# Reading side-chain changes in a minibinder for UPF0102 protein EKK30_03215

Target, UPF0102 protein EKK30_03215 from Pseudomonadota: MNSNVNDDFRQRLERRRRHRSGLTAETIVAAVYMMTGHRILGRRFKTPVGEIDLIAIRKKRVAFIEVKRRQTTEDAEDAITLTMRRRVRRAADLWLARNPQYQAHDVGFDLVFVLPWRFPIIMRDAL

Starting minibinder, 78 residues: MRLTDDEKEYLLELIVEDAIYQAIENGDDDPSAVLSDIREFVEMAFEQLGSRPRPDHDFVDDVEAYFEDRWNEVLEEQ

A model of the two together, with the target as the first chain:
Amino acid sequence: MNSNVNDDFRQRLERRRRHRSGLTAETIVAAVYMMTGHRILGRRFKTPVGEIDLIAIRKKRVAFIEVKRRQTTEDAEDAITLTMRRRVRRAADLWLARNPQYQAHDVGFDLVFVLPWRFPIIMRDAL
Amino acid sequence: MRLTDDEKEYLLELIVEDAIYQAIENGDDDPSAVLSDIREFVEMAFEQLGSRPRPDHDFVDDVEAYFEDRWNEVLEEQ
């Protein structure tokens, strides 16, 4: 039996994995947030106490965004940890101290999963 | 809602610059494949976002034009 169909399917999957690595997960998420009406305020904000992958604003809400690359949705459900929540929140406090013009804004902590061939899964306020 | 001209330019550069530098880092030398990935991402995003603020229909053409110019610039710097 000729396995050309299985080989072709596997070749498409391999191409997609290689091509999806052609954009960073942070770039994919930043683009999606902009396409939903956000403006990017910061990228890769690092501090001694934590870090934030993306910071975006829409209307009066500042979103502090953690980006994770995962293979499946089941992997995504296991990704949220107390340590991750604390690290992002600590970095956000420092960012707000340095950017007092946003201290009166609503604040959200979003988690976004990037999967190889799907639109990102945006979990607003998940952290 | 529509993106402003400045927002469209930022978004275009964000996507294209990242894709080109990642292609160089990974040793990809097929610009058609890289551009195809960018176009598929943009088109998937438009489809999924529906009535949300979107780039206008010329954005995909602008992405392609900028990619082609920028890819050639990077090759000449090699």

The site centres on a largely hydrophobic target helix bearing Thr27, Ile28, Ala30, Ala31, Val32, Met34, Met35 and Thr36, flanked by loop residues Leu23, Thr24 and Phe119. Binder helices 1 and 2 lie against it. All structures and binding changes here are computational predictions, not experimental observations. Each trial modifies the incumbent, the best design so far.

## Trial 1

In which direction does E7D+Q22K+F41I shift affinity for the target?

Prediction: Downward; affinity likely drops sharply.

Binder Phe41 originally rests against target Leu23, Ile28, Ala31 and Val32, and binder Gln22 against target Gly22 and Thr24. The variant cannot be placed reliably. Isoleucine may be too short to replace the ring, but the three substitutions cannot be separated.

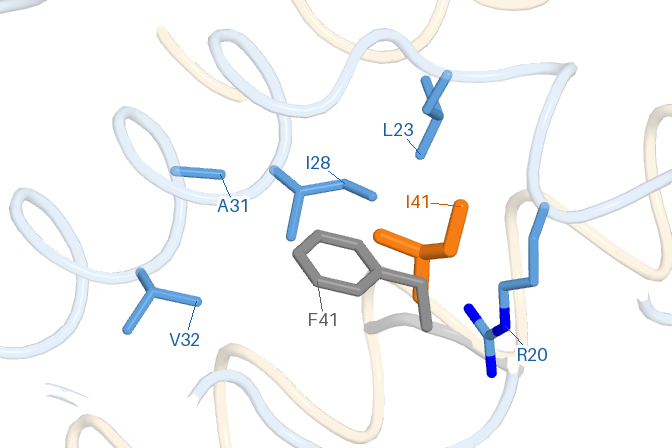
F41I overlaid on the earlier pose near target Leu23, Ile28, Ala31 and Val32, with the old side chain gray, the new orange and target residues blue. Only one of the repeated predictions is pictured each time, with dashes for its possible hydrogen bonds; the discussion ignores those that don't recur across predictions.

## Trial 2

What happens to binding with E7Q+D18Q+P53D?

Prediction: It is expected to weaken greatly.

Asp18 in binder helix 1 hydrogen-bonds to target Thr24 and Thr27, including the Thr24 backbone. Longer, neutral glutamine may fit these donors poorly, though no dependable pose shows this. The other two positions contribute little contact beforehand.

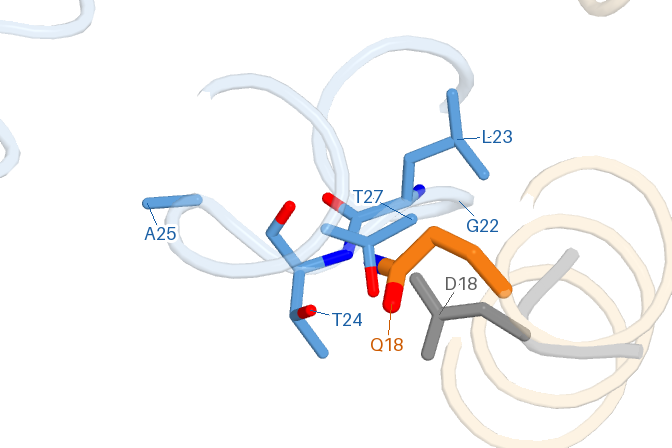
D18Q overlaid on the earlier pose beside target Thr24 and Thr27.

## Trial 3

Is M44D+P55F harmful or helpful to the complex?

Prediction: Helpful; modelled binding improves.

In binder helix 2, Met44 lies against target Arg118 and Phe119, whereas Asp44 only grazes Phe119. Binder loop residue Phe55 brushes target Met35, where proline has no lasting contact. A carboxylate may suit the arginine-bearing surroundings, but these light contacts do not explain the gain. Both substitutions carry forward in the new incumbent.

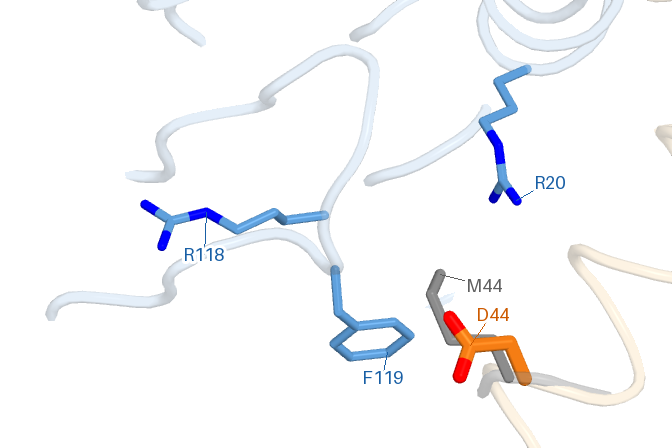
M44D beside target Arg20, Arg118 and Phe119.

## Trial 4

Tighter or looser binding after L14Y+I15M?

Prediction: Much looser, as modelled.

From helix 1, binder Leu14 meets target Thr27 and Ala30, and binder Ile15 meets target Leu23 and Ala31. The variant's placement is uncertain. Small alanines let helices approach closely, perhaps leaving too little room for tyrosine.

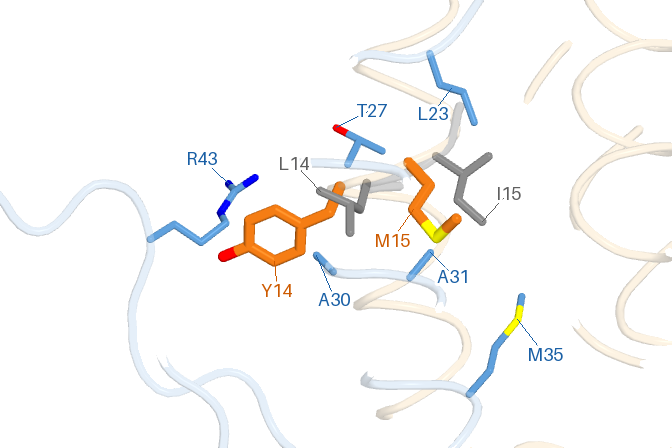
L14Y+I15M overlaid on the earlier pose near target Leu23, Thr27, Ala30 and Ala31.

## Trial 5

Which way does D18E+S51P move affinity?

Prediction: Downward; affinity likely falls steeply.

Glutamate keeps binder Asp18's charge, yet no trustworthy pose emerges. Its extra methylene may misalign the hydrogen bonds to the target threonines. Binder Ser51 has no steady contact, but proline could distort its loop.

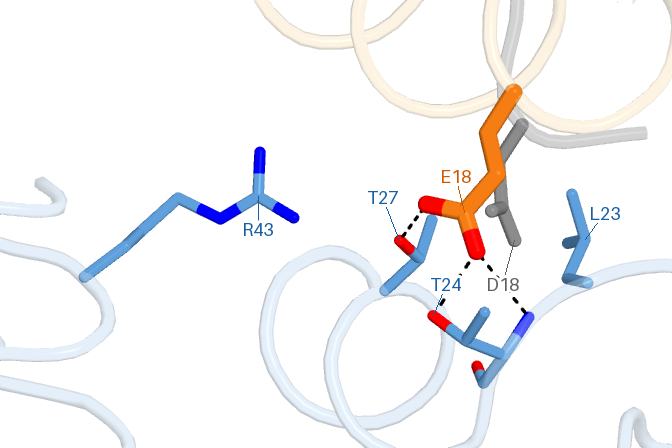
D18E beside target Leu23, Thr24 and Thr27.

## Trial 6

What becomes of binding with D18W+Y21L+Q48R?

Prediction: It likely gets far weaker.

Tryptophan cannot reproduce the hydrogen-bond acceptors of binder Asp18, and arginine adds charge where binder Gln48 leans on target Phe119. Either could matter; the new contacts are unresolved.

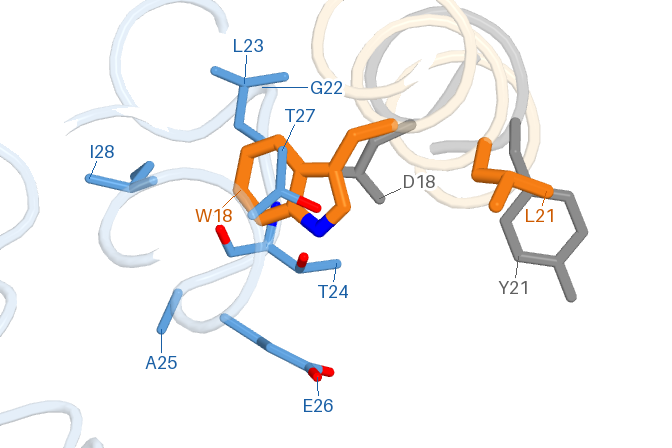
D18W+Y21L overlaid on the earlier pose near target Leu23, Thr24 and Thr27.

## Trial 7

Does D37E+F41G+L49A harm or help the complex?

Prediction: It harms computed binding severely.

Binder Leu49 covers target Met35, Thr36 and Phe119. Trimming it while removing binder Phe41's ring plausibly strips helix 2 of much of its hydrophobic grip, and glycine also disfavors helices. No reliable arrangement results.

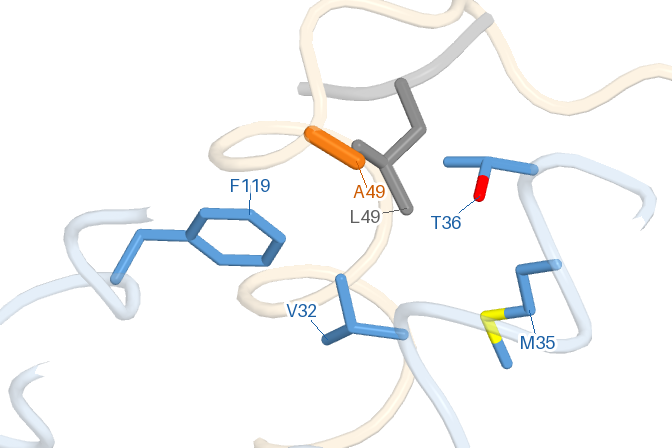
L49A overlaid on the earlier pose near target Met35, Thr36 and Phe119.

## Trial 8

Is binding tighter or looser after L11I+D18T?

Prediction: Likely far looser.

Binder Ile11 keeps leucine's partners, target Ala31, Met34 and Met35, but the binder sits differently. Its Thr18 hydrogen-bonds to target Arg20 and touches Arg118 and Phe119. These contacts apparently fail to replace aspartate's bonds to target Thr24 and Thr27, which may help set the orientation.

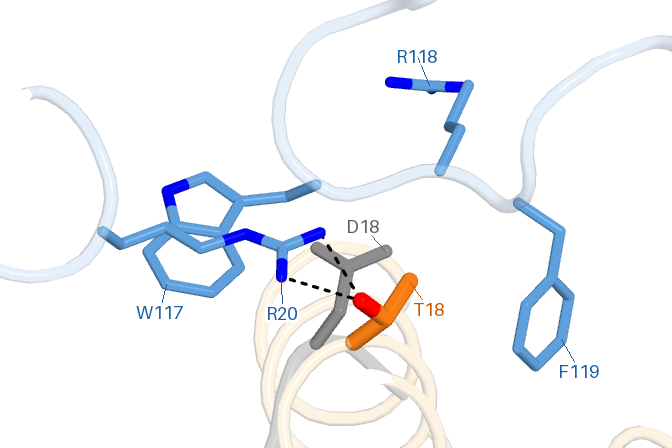
D18T near target Arg20, Arg118 and Phe119, with the old binder overlaid on the new pose.

## Trial 9

In which direction does A33M+A45I+F46Y shift affinity?

Prediction: Downward; affinity likely drops.

Along binder helix 2, Met33 newly reaches target Arg16, Ile45 adds target Val32 to alanine's contact with target Met35, and Tyr46 stays on that methionine as phenylalanine does. The added contacts do not explain the loss; crowding or burial of the hydroxyl might.

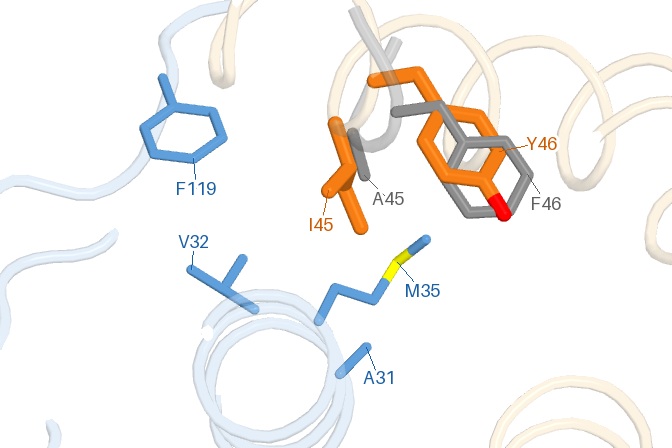
A45I+F46Y beside target Val32 and Met35.

## Trial 10

What happens to binding if we choose Y10F+A19Y+F55M?

Prediction: It is expected to become much weaker.

Binder Tyr10 touches target Met34 and hydrogen-bonds to target Arg43; phenylalanine lacks its hydroxyl. Binder Ala19 skims target Gly22 and Leu23, where tyrosine might collide with the loop. Without a credible pose, the cause stays open.

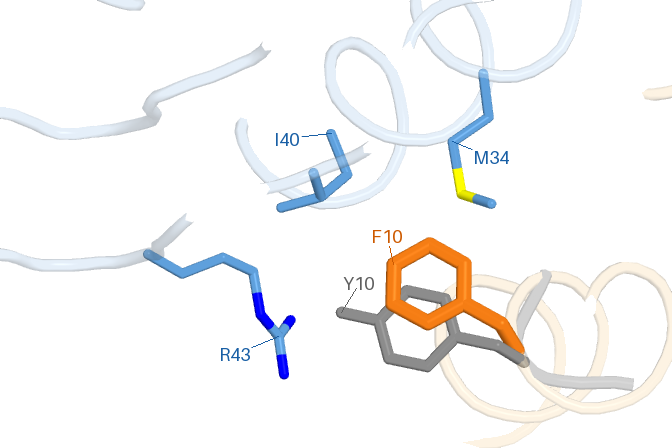
Y10F overlaid on the earlier pose near target Met34, Ile40 and Arg43.

## Trial 11

Is A19M+D37E+F41I harmful or helpful?

Prediction: Very harmful to modelled binding.

The binder again loses its ring against target Leu23, Ile28 and Ala31, while positions 19 and 37 grow beside the target loop spanning Arg20 to Leu23. Both a cavity and crowding are plausible, but the variant's contacts are uncertain.

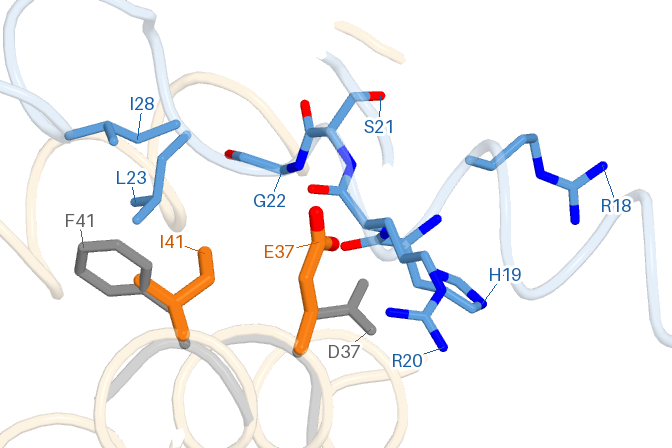
F41I+D37E overlaid on the earlier pose near target Arg20, Leu23 and Ile28.

## Trial 12

Tighter or looser after D18G+A19G+A33L?

Prediction: Much looser binding is expected.

Glycine removes the binder carboxylate that engages target Thr24 and Thr27, and consecutive glycines may destabilize helix 1. Binder Ala33 has no steady contact to lose. No convincing pose is found.

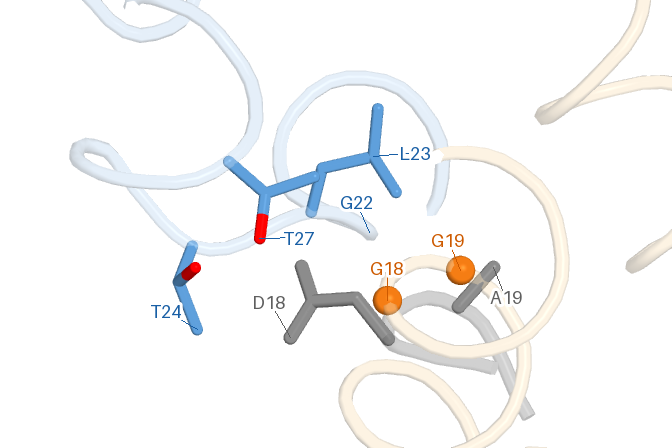
D18G+A19G overlaid on the earlier pose near target Leu23, Thr24 and Thr27.

## Trial 13

Which way does F41I+D44W+R54N shift affinity?

Prediction: Downward; affinity likely drops a long way.

Unlike phenylalanine, binder Ile41 holds no steady contact, supporting the idea that it lacks reach. The binder also loses Arg54's hydrogen bond to the target Met35 backbone and Ala45's packing on that residue. Binder Trp44 settles against target Phe9, Arg118 and Phe119, apparently without compensating.

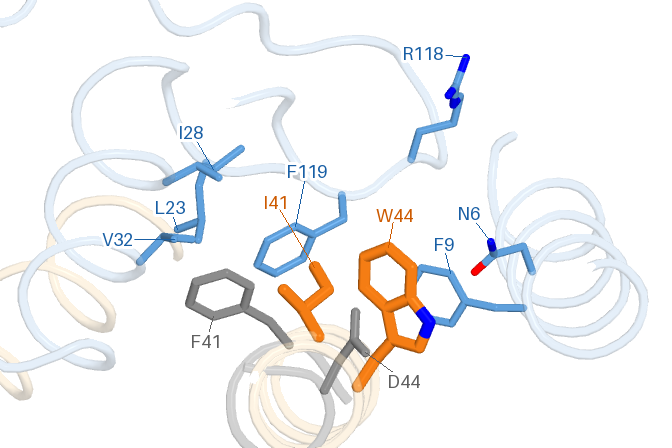
F41I+D44W near target Phe9, Leu23, Ile28, Arg118 and Phe119.

## Trial 14

How does binding respond to L11H+F41M+A45N?

Prediction: It likely weakens drastically.

Binder Leu11 and Ala45 both contact target Met35, where polar replacements could pay a cost for shedding water. Flexible methionine may also fill binder Phe41's place poorly. Both ideas are inferences, as the variant has no secure placement.

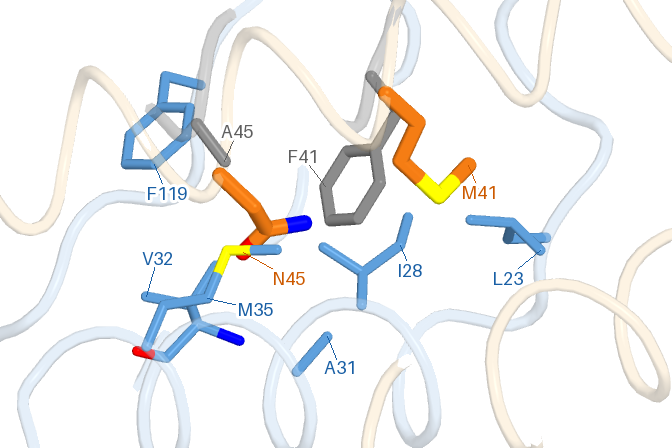
F41M+A45N overlaid on the earlier pose near target Leu23, Ile28 and Met35.

## Trial 15

Is L14F+D37Y harmful or helpful to the complex?

Prediction: Strongly harmful, as computed.

Rings replace binder Leu14, against target Thr27 and Ala30, and binder Asp37, at the edge of target Arg20. The pose is unresolved, but the result echoes trial 4: position 14 may lack room for an aromatic.

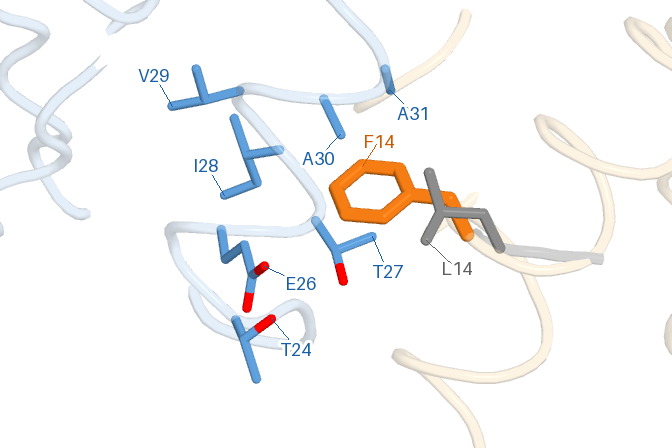
L14F overlaid on the earlier pose near target Thr27, Ala30 and Ala31.

## Trial 16

Tighter or looser binding with L3I+E7Y+F41Y?

Prediction: Far looser in the model.

Binder Leu3 and Glu7 only brush the target, making position 41 the likelier cause. Tyrosine keeps the ring but could push a hydroxyl among nonpolar target Leu23, Ile28 and Ala31. No reliable pose confirms this.

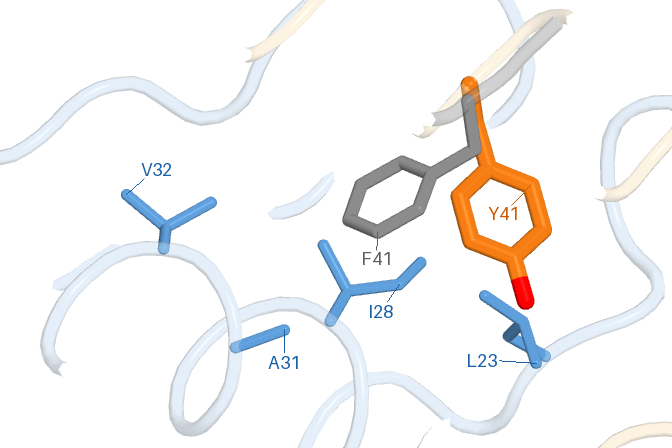
F41Y overlaid on the earlier pose near target Leu23, Ile28 and Ala31.

## Trial 17

In which direction does L3Y+D44I move affinity?

Prediction: Downward; affinity likely declines.

Where binder Leu3 grazes target Met34, Tyr3 lies against it and hydrogen-bonds to the target backbone at Met34 and Met35. Binder Ile44 loses aspartate's faint contact with target Phe119. The contacts alone do not explain the decline; losing the negative charge may contribute.

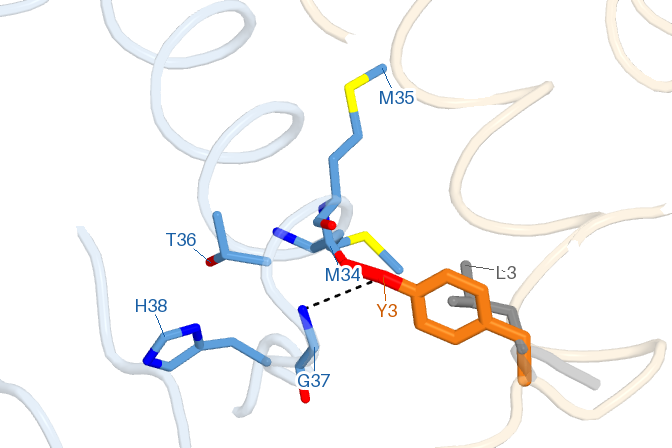
L3Y beside target Met34 and Met35.

## Trial 18

What happens to binding with Y10L+L14Q+R54D?

Prediction: It is expected to weaken sharply.

Binder Tyr10 and Arg54, which hydrogen-bond to target Arg43 and the Met35 backbone respectively, are both replaced. Glutamine makes binder position 14 polar, perhaps spoiling its fit against target Thr27 and Ala30. The new contacts cannot be assigned with confidence.

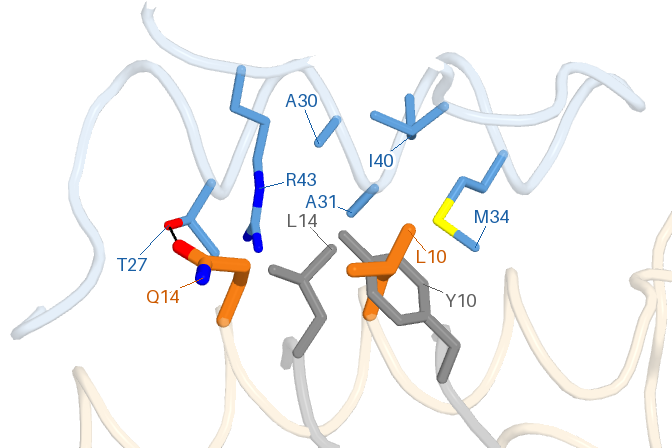
L14Q+Y10L near target Thr27, Ala30, Met34 and Arg43.

## Trial 19

Does Y10E+D37A+R54L harm or help the complex?

Prediction: It helps; computed binding strengthens.

Binder Glu10 keeps tyrosine's contact with target Met34 but not its bond to Arg43. Binder Leu54 trades arginine's backbone hydrogen bond for packing against target Thr36. Binder Ala37 meets target Ser21 where aspartate only skims Arg20, and neighbouring binder Ile38 now reaches target Leu23.

A smaller residue 37 may let helix 2 sit closer, though no substitution is isolated. Both lost hydrogen bonds appear dispensable here, suggesting other causes in trials 10, 13 and 18. All three substitutions join the incumbent.

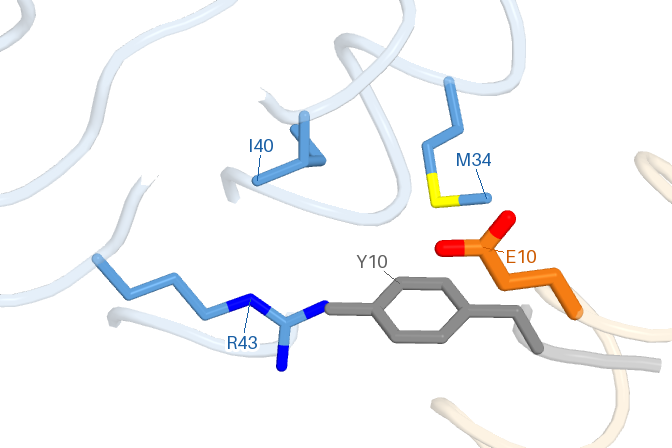
Y10E beside target Met34, Ile40 and Arg43.

## What the target wants

The overall best design carries Y10E+D37A+M44D+R54L+P55F and is predicted to bind better than the start: MRLTDDEKEELLELIVEDAIYQAIENGDDDPSAVLSAIREFVEDAFEQLGSRPLFDHDFVDDVEAYFEDRWNEVLEEQ

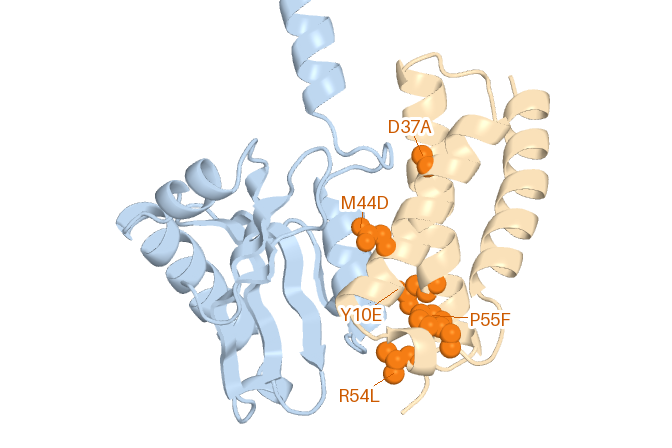
The whole final complex, target pale blue and binder pale orange, with side chains that differ from the start as orange spheres.

On binder helix 1, the predictions favor Asp18, a short carboxylate hydrogen-bonding to target Thr24 and Thr27, beside aliphatic Leu11, Leu14 and Ile15 around target Ala31. On helix 2, they favor Phe41's nonpolar ring against target Leu23, Ile28 and Ala31, with binder Ala45, Phe46 and Leu49 surrounding target Met35.

The edges accept more change. The favored binder has small Ala37 against target Ser21, hydrophobic Leu54 and Phe55 against target Thr36 and Met35, and acidic Asp44, which forms a salt bridge with target Arg20 in the confidently modelled final complex.

Because the substitutions come in groups, these preferences are inferences. The predictions argue against replacing binder Asp18 or Phe41 even with close relatives, putting aromatic or polar side chains at position 14, enlarging Ala19, or adding peripheral bulk merely to gain contacts.